# Fitting a nanobody to the loops of a HIT domain

How do you grip a surface where greasy and charged side chains sit shoulder to shoulder? That was the problem posed by this site on a HIT domain-containing protein from the Patescibacteria group. Its isoleucines, valines and prolines lay among lysines and acids, mostly on loops, and covering the former risked taking water away from the latter.

Here was the target: MENCIFCKIVKKEIPCVKVYEDENFLAFLDIEPVMDGHLLIIPKEHVVWMQDAEDETISEIFKLSKKLMHAQKISLGCDYVVISVVGKDVPHFHVHLIPRLLNDKFSNWPTKKYQGEEANKIAEKISSAL

And here was our starting nanobody: QVQLVESGGGLVQAGGSLRLSCAASGAIDGIKVMTWFRQAPGKEREFVAAVLTFVDVTTYLPSVKGRFTISRDNAKNTVYLQMSSLKPEDTAVYYCGGIKFKRLRDGNLTTYWGQGTQVTVSS

This is the structural model for those sequences.
Amino acid sequence: MENCIFCKIVKKEIPCVKVYEDENFLAFLDIEPVMDGHLLIIPKEHVVWMQDAEDETISEIFKLSKKLMHAQKISLGCDYVVISVVGKDVPHFHVHLIPRLLNDKFSNWPTKKYQGEEANKIAEKISSAL
Amino acid sequence: QVQLVESGGGLVQAGGSLRLSCAASGAIDGIKVMTWFRQAPGKEREFVAAVLTFVDVTTYLPSVKGRFTISRDNAKNTVYLQMSSLKPEDTAVYYCGGIKFKRLRDGNLTTYWGQGTQVTVSS
Repeated sequence: MENCIFCKIVKKEIPCVKVYEDENFLAFLDIEPVMDGHLLIIPKEHVVWMQDAEDETISEIFKLSKKLMHAQKISLGCDYVVISVVGKDVPHFHVHLIPRLLNDKFSNWPTKKYQGEEANKIAEKISSAL
Repeated sequence: QVQLVESGGGLVQAGGSLRLSCAASGAIDGIKVMTWFRQAPGKEREFVAAVLTFVDVTTYLPSVKGRFTISRDNAKNTVYLQMSSLKPEDTAVYYCGGIKFKRLRDGNLTTYWGQGTQVTVSS
């Protein structure tokens, strides 16, 4: 895609701080990281959403994530690695790997409570669309 | 607005060298990539080299790798393209570009271009 930053990185028209590359995937540092070692893993093929990717691509990117998480733990001394798929920013499927410490003060998601039958109704709507 | 001004083009014999400069001015905050493209007569514009503005990470068109070197002088807001071992195939108008984005997130890039500088390599 002509306006996709990740496609330009794959074409080597935008430089990146590369950590891993193979025929189908590229992993590199985020330039505004949440934590030191924050990685982005992308398929080289342009696909916007995870649910639009081929099953094999989904399987392989998570296998690669496991390998990279292990490397992050060993090399950076983090306690665990958060994996996240957030699609609203860049319209190119990417997986975040964010190193974390058990005692860090990094906030998680805000939460809400369901009222009455909301949870049951929402669950049925999702199940019915499968 | 961002202004990019190229200089250093000219006529050179094959095997020779030239150094192109691109001075950036204006609202240059947020430009994270400086790049060179070239366009030969009758051909599509072609990527040549790029560098990140905040760390010395570069990438090159394979046919120029080893012959061309991109570098930057942040004090002067200037990027350079040192071209060596020039070939007639390198004849083109060379354009400096700056790519602005906040983070890897953005639906659209903003790319700014200079006016171009002619490089002619004679046999």

Numbering ran sequentially along each chain, with no antibody scheme. Every structure and every effect on binding came from computation, and none was measured. At each step a script mutated the best nanobody so far, which I'll call the incumbent.

## The CDR loops around the target's Ile14 and Pro15

We began with L52Y, in CDR2, where the leucine had rested against the target's Pro15. Owing to this mutation, the complex was predicted to strengthen, and the variant became the incumbent. Tyr52 kept that contact, reached the target's Ile31 and hydrogen-bonded to the backbone of Pro15. Neighboring CDR2 residues gained contacts too, while the binder's Thr59 and Phe101 lost some. Tyrosine probably suited the spot because its ring could cover nonpolar surface while its hydroxyl could satisfy exposed backbone.

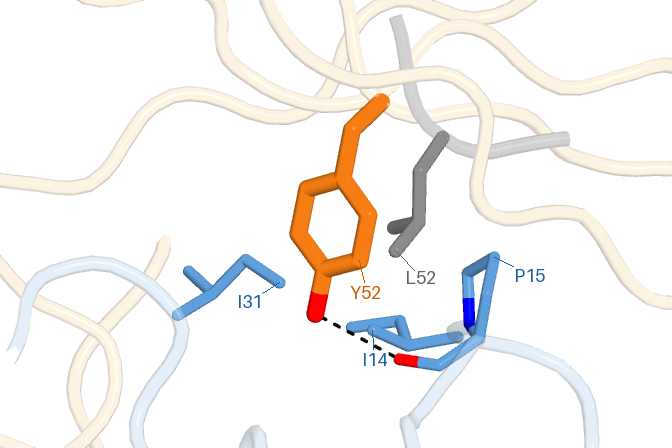
L52Y beside the target's Ile14, Pro15 and Ile31, with the old side chain in gray, the new one in orange and target residues in blue. Only one of the repeated predictions is pictured each time, with dashes for its possible hydrogen bonds; the discussion ignores those that don't recur across predictions.

Next came N108T, in CDR3, whose asparagine had only grazed the target's Asn3 and Ile5. Incorporating it was not expected to alter affinity appreciably, so the incumbent stayed. Thr108 settled against the target's Pro91, but the binder's Leu104 let go of the target's Ile5, perhaps an even trade.

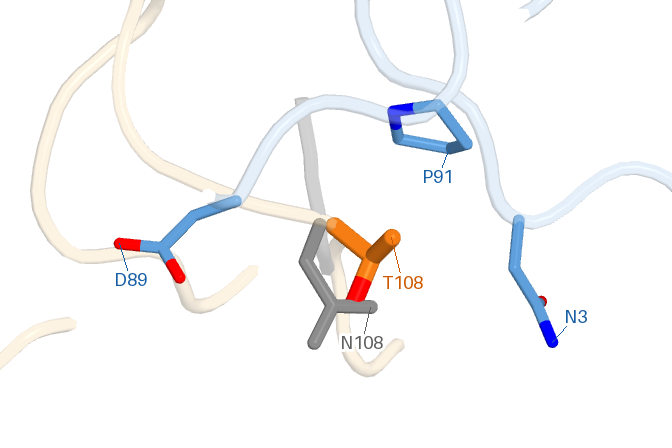
N108T with the target's Asn3, Asp89 and Pro91.

Then K32F and I99P arrived together. Lys32, in CDR1, had formed a salt bridge with the target's Glu32, and Ile99, in CDR3, had leaned on the target's Ile14. For this variant, we expected binding far weaker than the incumbent's. No reliable pose emerged. Phenylalanine could not replace the charge, and proline may have distorted the base of CDR3, so either could have been responsible.

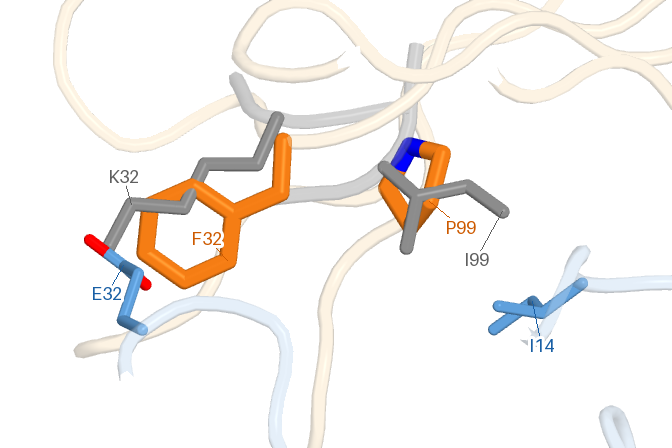
K32F and I99P laid onto the earlier pose, with the target's Ile14 and Glu32.

The following step paired V55Y in CDR2 with K102Y in CDR3. Val55 had sat against the target's Ile31, while Lys102 had skimmed its Glu32. With these mutations, the modelled complex weakened sharply. Both tyrosines made only glancing contact, and the binder's Phe54 and Arg105 lost their hold on the target's Glu32. One or both rings may have disturbed the neighbors without finding a useful surface of their own.

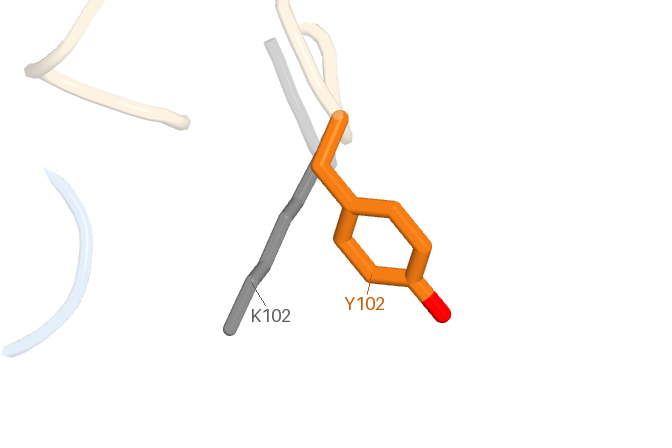
K102Y, with no target residue close enough to draw.

A50P and T58Y both fell in CDR2, where Ala50 had nestled against the target's Pro15 and Thr58 had just brushed it. Incorporating them was predicted to reduce affinity drastically, and the nanobody could not be placed with confidence. Proline removes a backbone hydrogen-bond donor and may have upset the strand, although the bulky tyrosine was also a suspect.

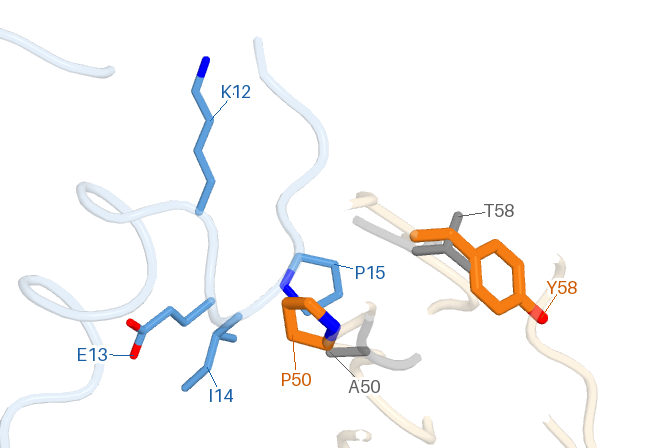
A50P and T58Y laid onto the earlier pose, with the target's Lys12, Glu13, Ile14 and Pro15.

## CDR2 along the target's Ile31 and Val17

Now consider F54W. In the incumbent, this CDR2 phenylalanine lay across the target's Ile31 and Glu32. For the tryptophan variant, we expected binding on par with the incumbent's, and it was not kept. Trp54 covered the same residues, which suggested that there was room for a larger ring but little more to bury.

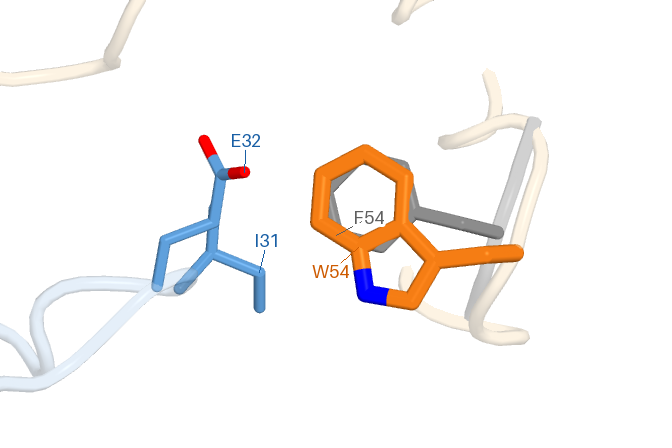
F54W against the target's Ile31 and Glu32.

F54V replaced that same phenylalanine with a short, branched side chain. As a result, the complex was computed to weaken. Val54 had no lasting contact with the target, and the binder's Val55 slipped off the target's Ile31. Gains by the binder's Thr59 and Asn108 did not compensate. Taken with the tryptophan, this suggested that position 54 needed the reach and breadth of a ring.

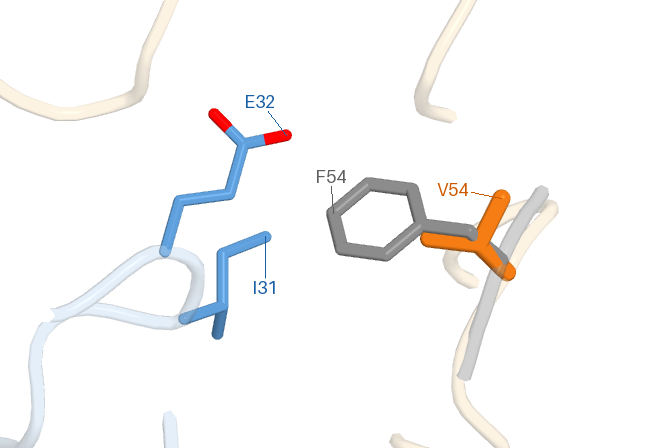
F54V with the target's Ile31 and Glu32.

V57A and L104D came as a pair. Val57, in CDR2, had covered the target's Pro15, Cys16 and Val17, and Leu104, in CDR3, its Ile5, Ile9, Phe28 and Ile31. Incorporating both was predicted to lower affinity. The pose shifted, leaving Ala57 in faint contact and Asp104 at the fringe of the target's Lys88 and Asp89. The binder's Arg105 also lost its interactions, including a salt bridge to the target's Asp30. Lost nonpolar packing was a plausible cause, but I couldn't assign it to either mutation.

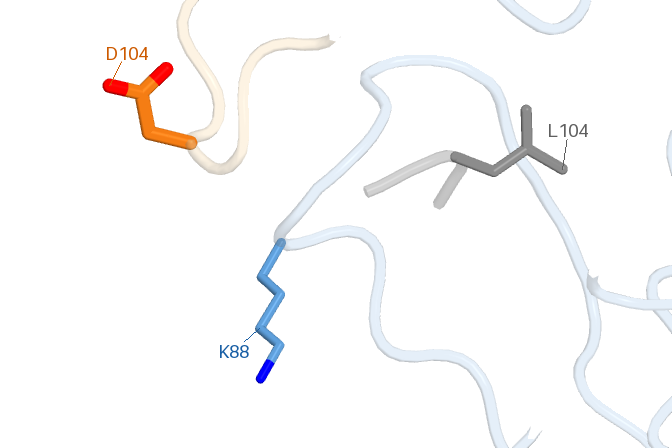
L104D near the target's Lys88, with the old binder laid onto the new pose.

## CDR3 and its neighbors, from the target's Ile5 to Pro91

The next step combined F101Y and G107S, both in CDR3. Phe101 had rested on the target's Ile5, and Gly107 had lightly touched its Ile5 and Val90. For this variant, we expected weaker binding than the incumbent's. Tyr101 still met the target's Ile5 and Ser107 reached its Pro91, but the binder's Leu104 lost some packing and Arg105 lost a hydrogen bond to the backbone of the target's Glu32. Either the added hydroxyl on the ring or the loss of glycine's flexibility could have reshaped the loop.

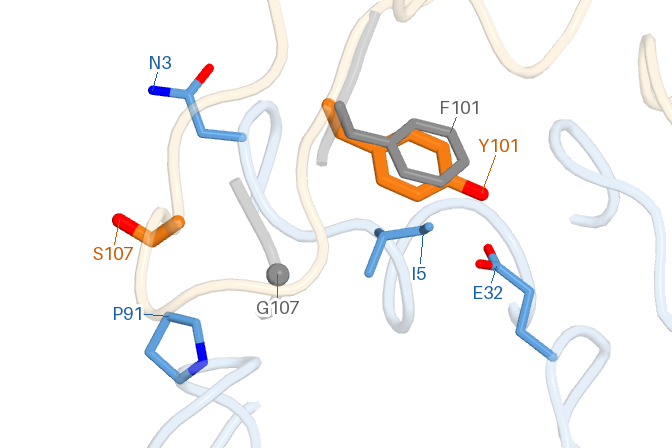
G107S and F101Y with the target's Asn3, Ile5, Glu32 and Pro91, the old binder laid onto the new pose.

Then came V55A with R105H. Val55 had contacted the target's Ile31. Arg105, in CDR3, had formed a salt bridge with the target's Asp30, hydrogen-bonded to its Glu32 backbone and lain against its His96. With these mutations, the predicted complex held about as before, and the incumbent remained. Ala55 still reached Ile31, while His105 hydrogen-bonded to Asp30 and tucked against the target's Phe6, Leu40, His94 and His96. Ring packing may have made up for the salt bridge.

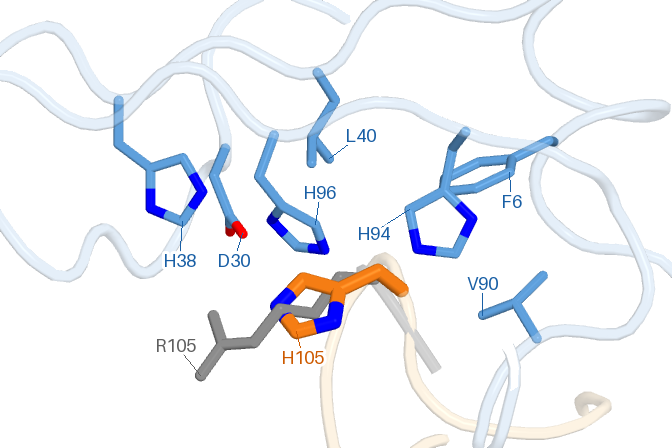
R105H among the target's Phe6, Asp30, Leu40, His94 and His96.

A50R was tried alongside K102S, replacing the alanine on the target's Pro15 and the lysine at the edge of its Glu32. Incorporating them was predicted to cut affinity severely, and no trustworthy pose was found. A long, charged arginine seemed a poor fit for a space occupied by a methyl group. Still, both substitutions at position 50 had come with a second mutation, so its need for alanine remained an inference.

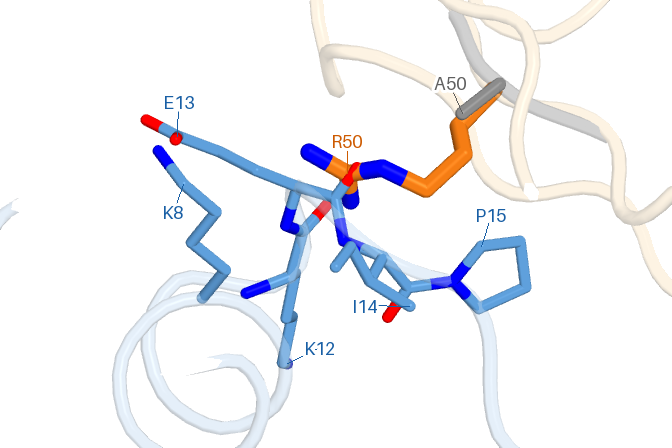
A50R laid onto the earlier pose, with the target's Lys8, Lys12, Glu13, Ile14 and Pro15.

K102D and D106G both lay in CDR3, where Lys102 had skimmed the target's Glu32 and Asp106 its Val90. For this variant, we expected binding stronger than the incumbent's, and it took over with both mutations. Asp102 made no persistent contact, and Gly106 only brushed the target's loop from Lys88 to Pro91. The larger changes were elsewhere: the binder's Arg103 formed a salt bridge with the target's Asp30, Tyr52 reached the target's Ile14, and Leu104 gave up its packing. Glycine's freedom or the relocated negative charge may have let CDR3 settle differently.

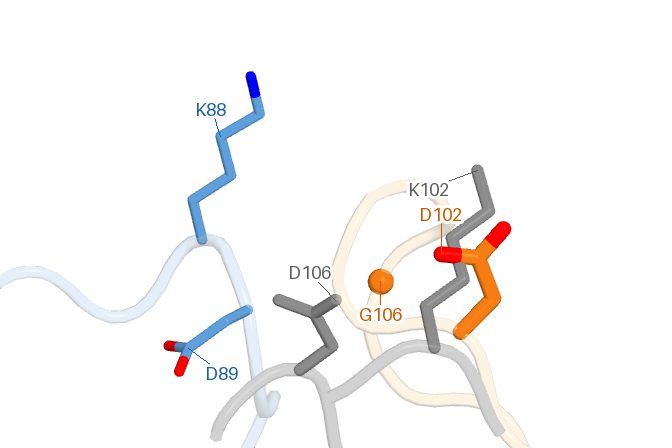
D106G and K102D with the target's Lys88 and Asp89, the old binder laid onto the new pose.

N108T then returned on this new background, where the asparagine just grazed the target's Asn3. The mutation left the modelled complex about as strong as before and was not adopted. Thr108 had no stable contact, and the salt bridge from the binder's Arg103 to the target's Asp30 disappeared. The contacts did not explain why that loss cost so little.

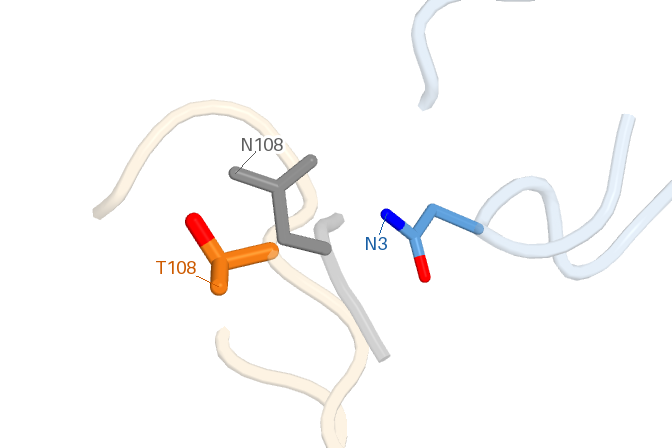
N108T near the target's Asn3.

The next pair was V57A and G106D. Val57 had spanned the target's Pro15 to Val17, and Gly106 had hovered by its Lys88 to Pro91 loop. Incorporating both was expected to reduce affinity. Ala57 again made only slight contact, and the restored Asp106 found no steady partner. Both variants carrying Ala57 had now fallen behind, which hinted that valine's bulk mattered, although this one also undid part of the earlier CDR3 change.

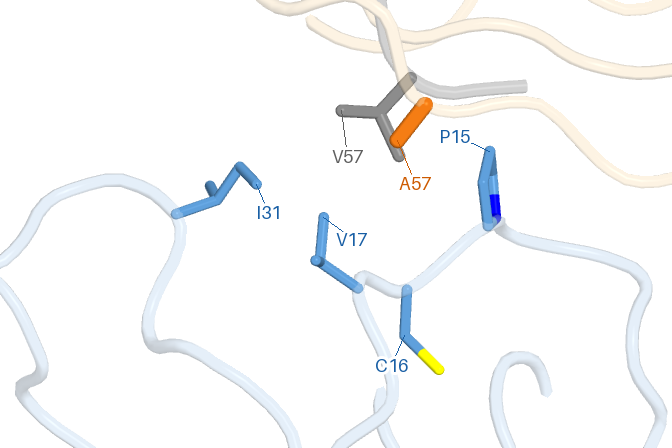
V57A beside the target's Pro15, Cys16, Val17 and Ile31.

## The rim of the interface

D29S changed a CDR1 aspartate that had no regular contact with the target. For this variant, we expected binding comparable to the incumbent's, so it was set aside. Ser29 stayed clear of the target too, and the charge here probably mattered little.

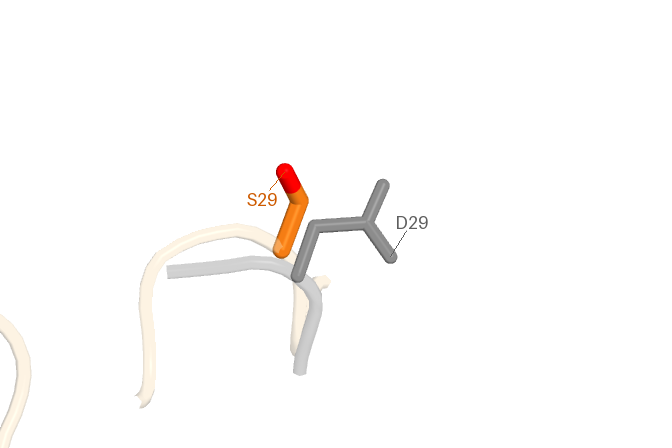
D29S, with no target residue close enough to draw.

V51T altered a CDR2 valine that had only skirted the target's Pro15. The computed complex remained about as strong, and the incumbent stood. Threonine made the same faint contact, presumably because it has nearly the same shape as valine.

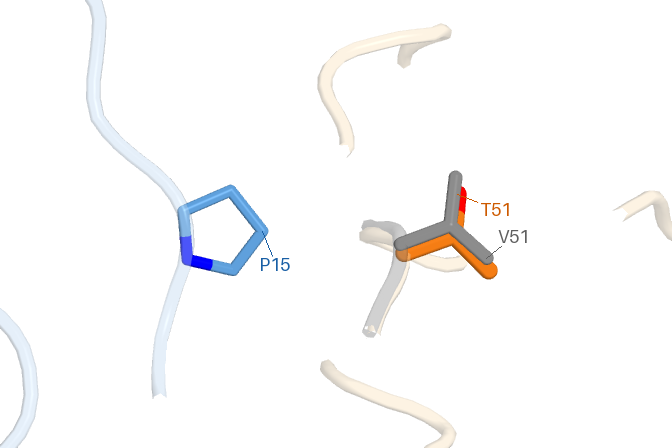
V51T near the target's Pro15.

V55I came with L104K. Val55 had rested on the target's Ile31, whereas Leu104 no longer had a consistent partner in this incumbent. Incorporating them was predicted to leave affinity essentially unchanged, and neither was kept. Ile55 preserved the contact and Lys104 stayed away from the target. Position 55 thus seemed to accept aliphatic side chains of several sizes, and position 104 was probably free to be polar in this pose.

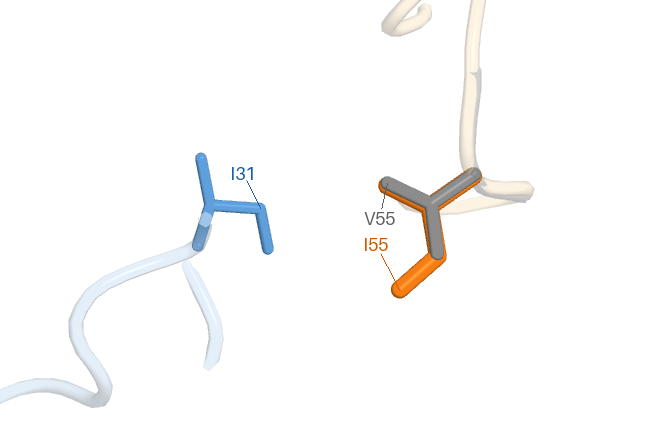
V55I against the target's Ile31.

R103H replaced the CDR3 arginine that had paired with the target's Asp30. For this variant, we expected binding on par with the incumbent's, which kept its place. His103 merely brushed the target's Lys88 and Asp89, while the binder's Val57 gained contact with the target's Ile31. Once more, the salt bridge appeared dispensable.

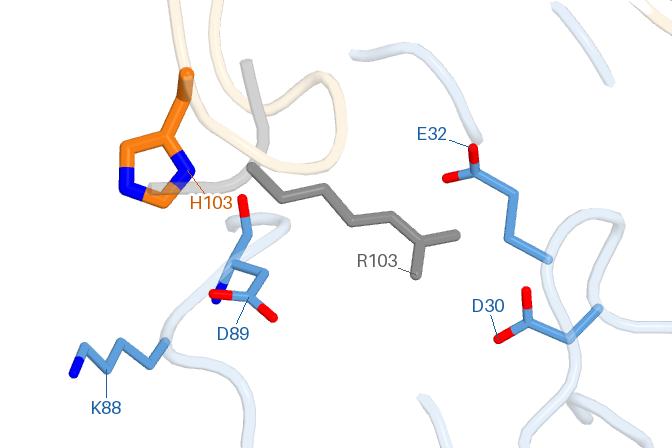
R103H with the target's Asp30, Glu32, Lys88 and Asp89.

## The interface as a whole

The best design carried L52Y, K102D and D106G. It was predicted to bind far better than the starting nanobody, with moderate confidence in the modelled interface.

Its sequence was: QVQLVESGGGLVQAGGSLRLSCAASGAIDGIKVMTWFRQAPGKEREFVAAVYTFVDVTTYLPSVKGRFTISRDNAKNTVYLQMSSLKPEDTAVYYCGGIKFDRLRGGNLTTYWGQGTQVTVSS

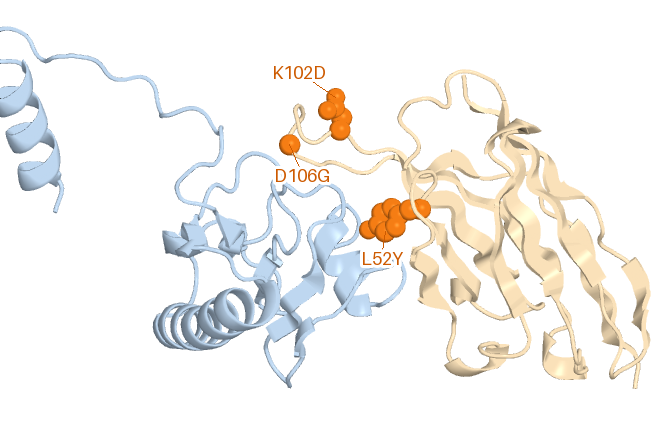
The final complex, with the target in pale blue, the binder in pale orange and the side chains that differ from the start as orange spheres.

So what did this target want? Above all, the predictions favored a close CDR2 fit over the target's Ile14, Pro15, Val17 and Ile31. In the binder, that meant tyrosine at 52 for packing and a backbone hydrogen bond, an aromatic ring at 54, an aliphatic residue at 55 and, less certainly, alanine at 50 and valine at 57.

Around that core, the favored design kept the binder's Lys32 paired with the target's Glu32, Thr59 bonded to the target's Lys12 backbone, and Phe47 against the target's Glu13. In CDR3, nonpolar Ile99 covered the target's Ile14, Phe101 and Leu109 covered its Ile5, and Gly107 formed a backbone hydrogen bond with its Asp89. Asp102 and Gly106 were favored as a pair, apparently for how they arranged the loop.

The predictions argued against a short side chain at binder position 54. On the evidence of paired mutations only, they also cautioned against proline or arginine at 50, tyrosines at 55 and 102, trimming Val57, and replacing Lys32 and Ile99 with phenylalanine and proline.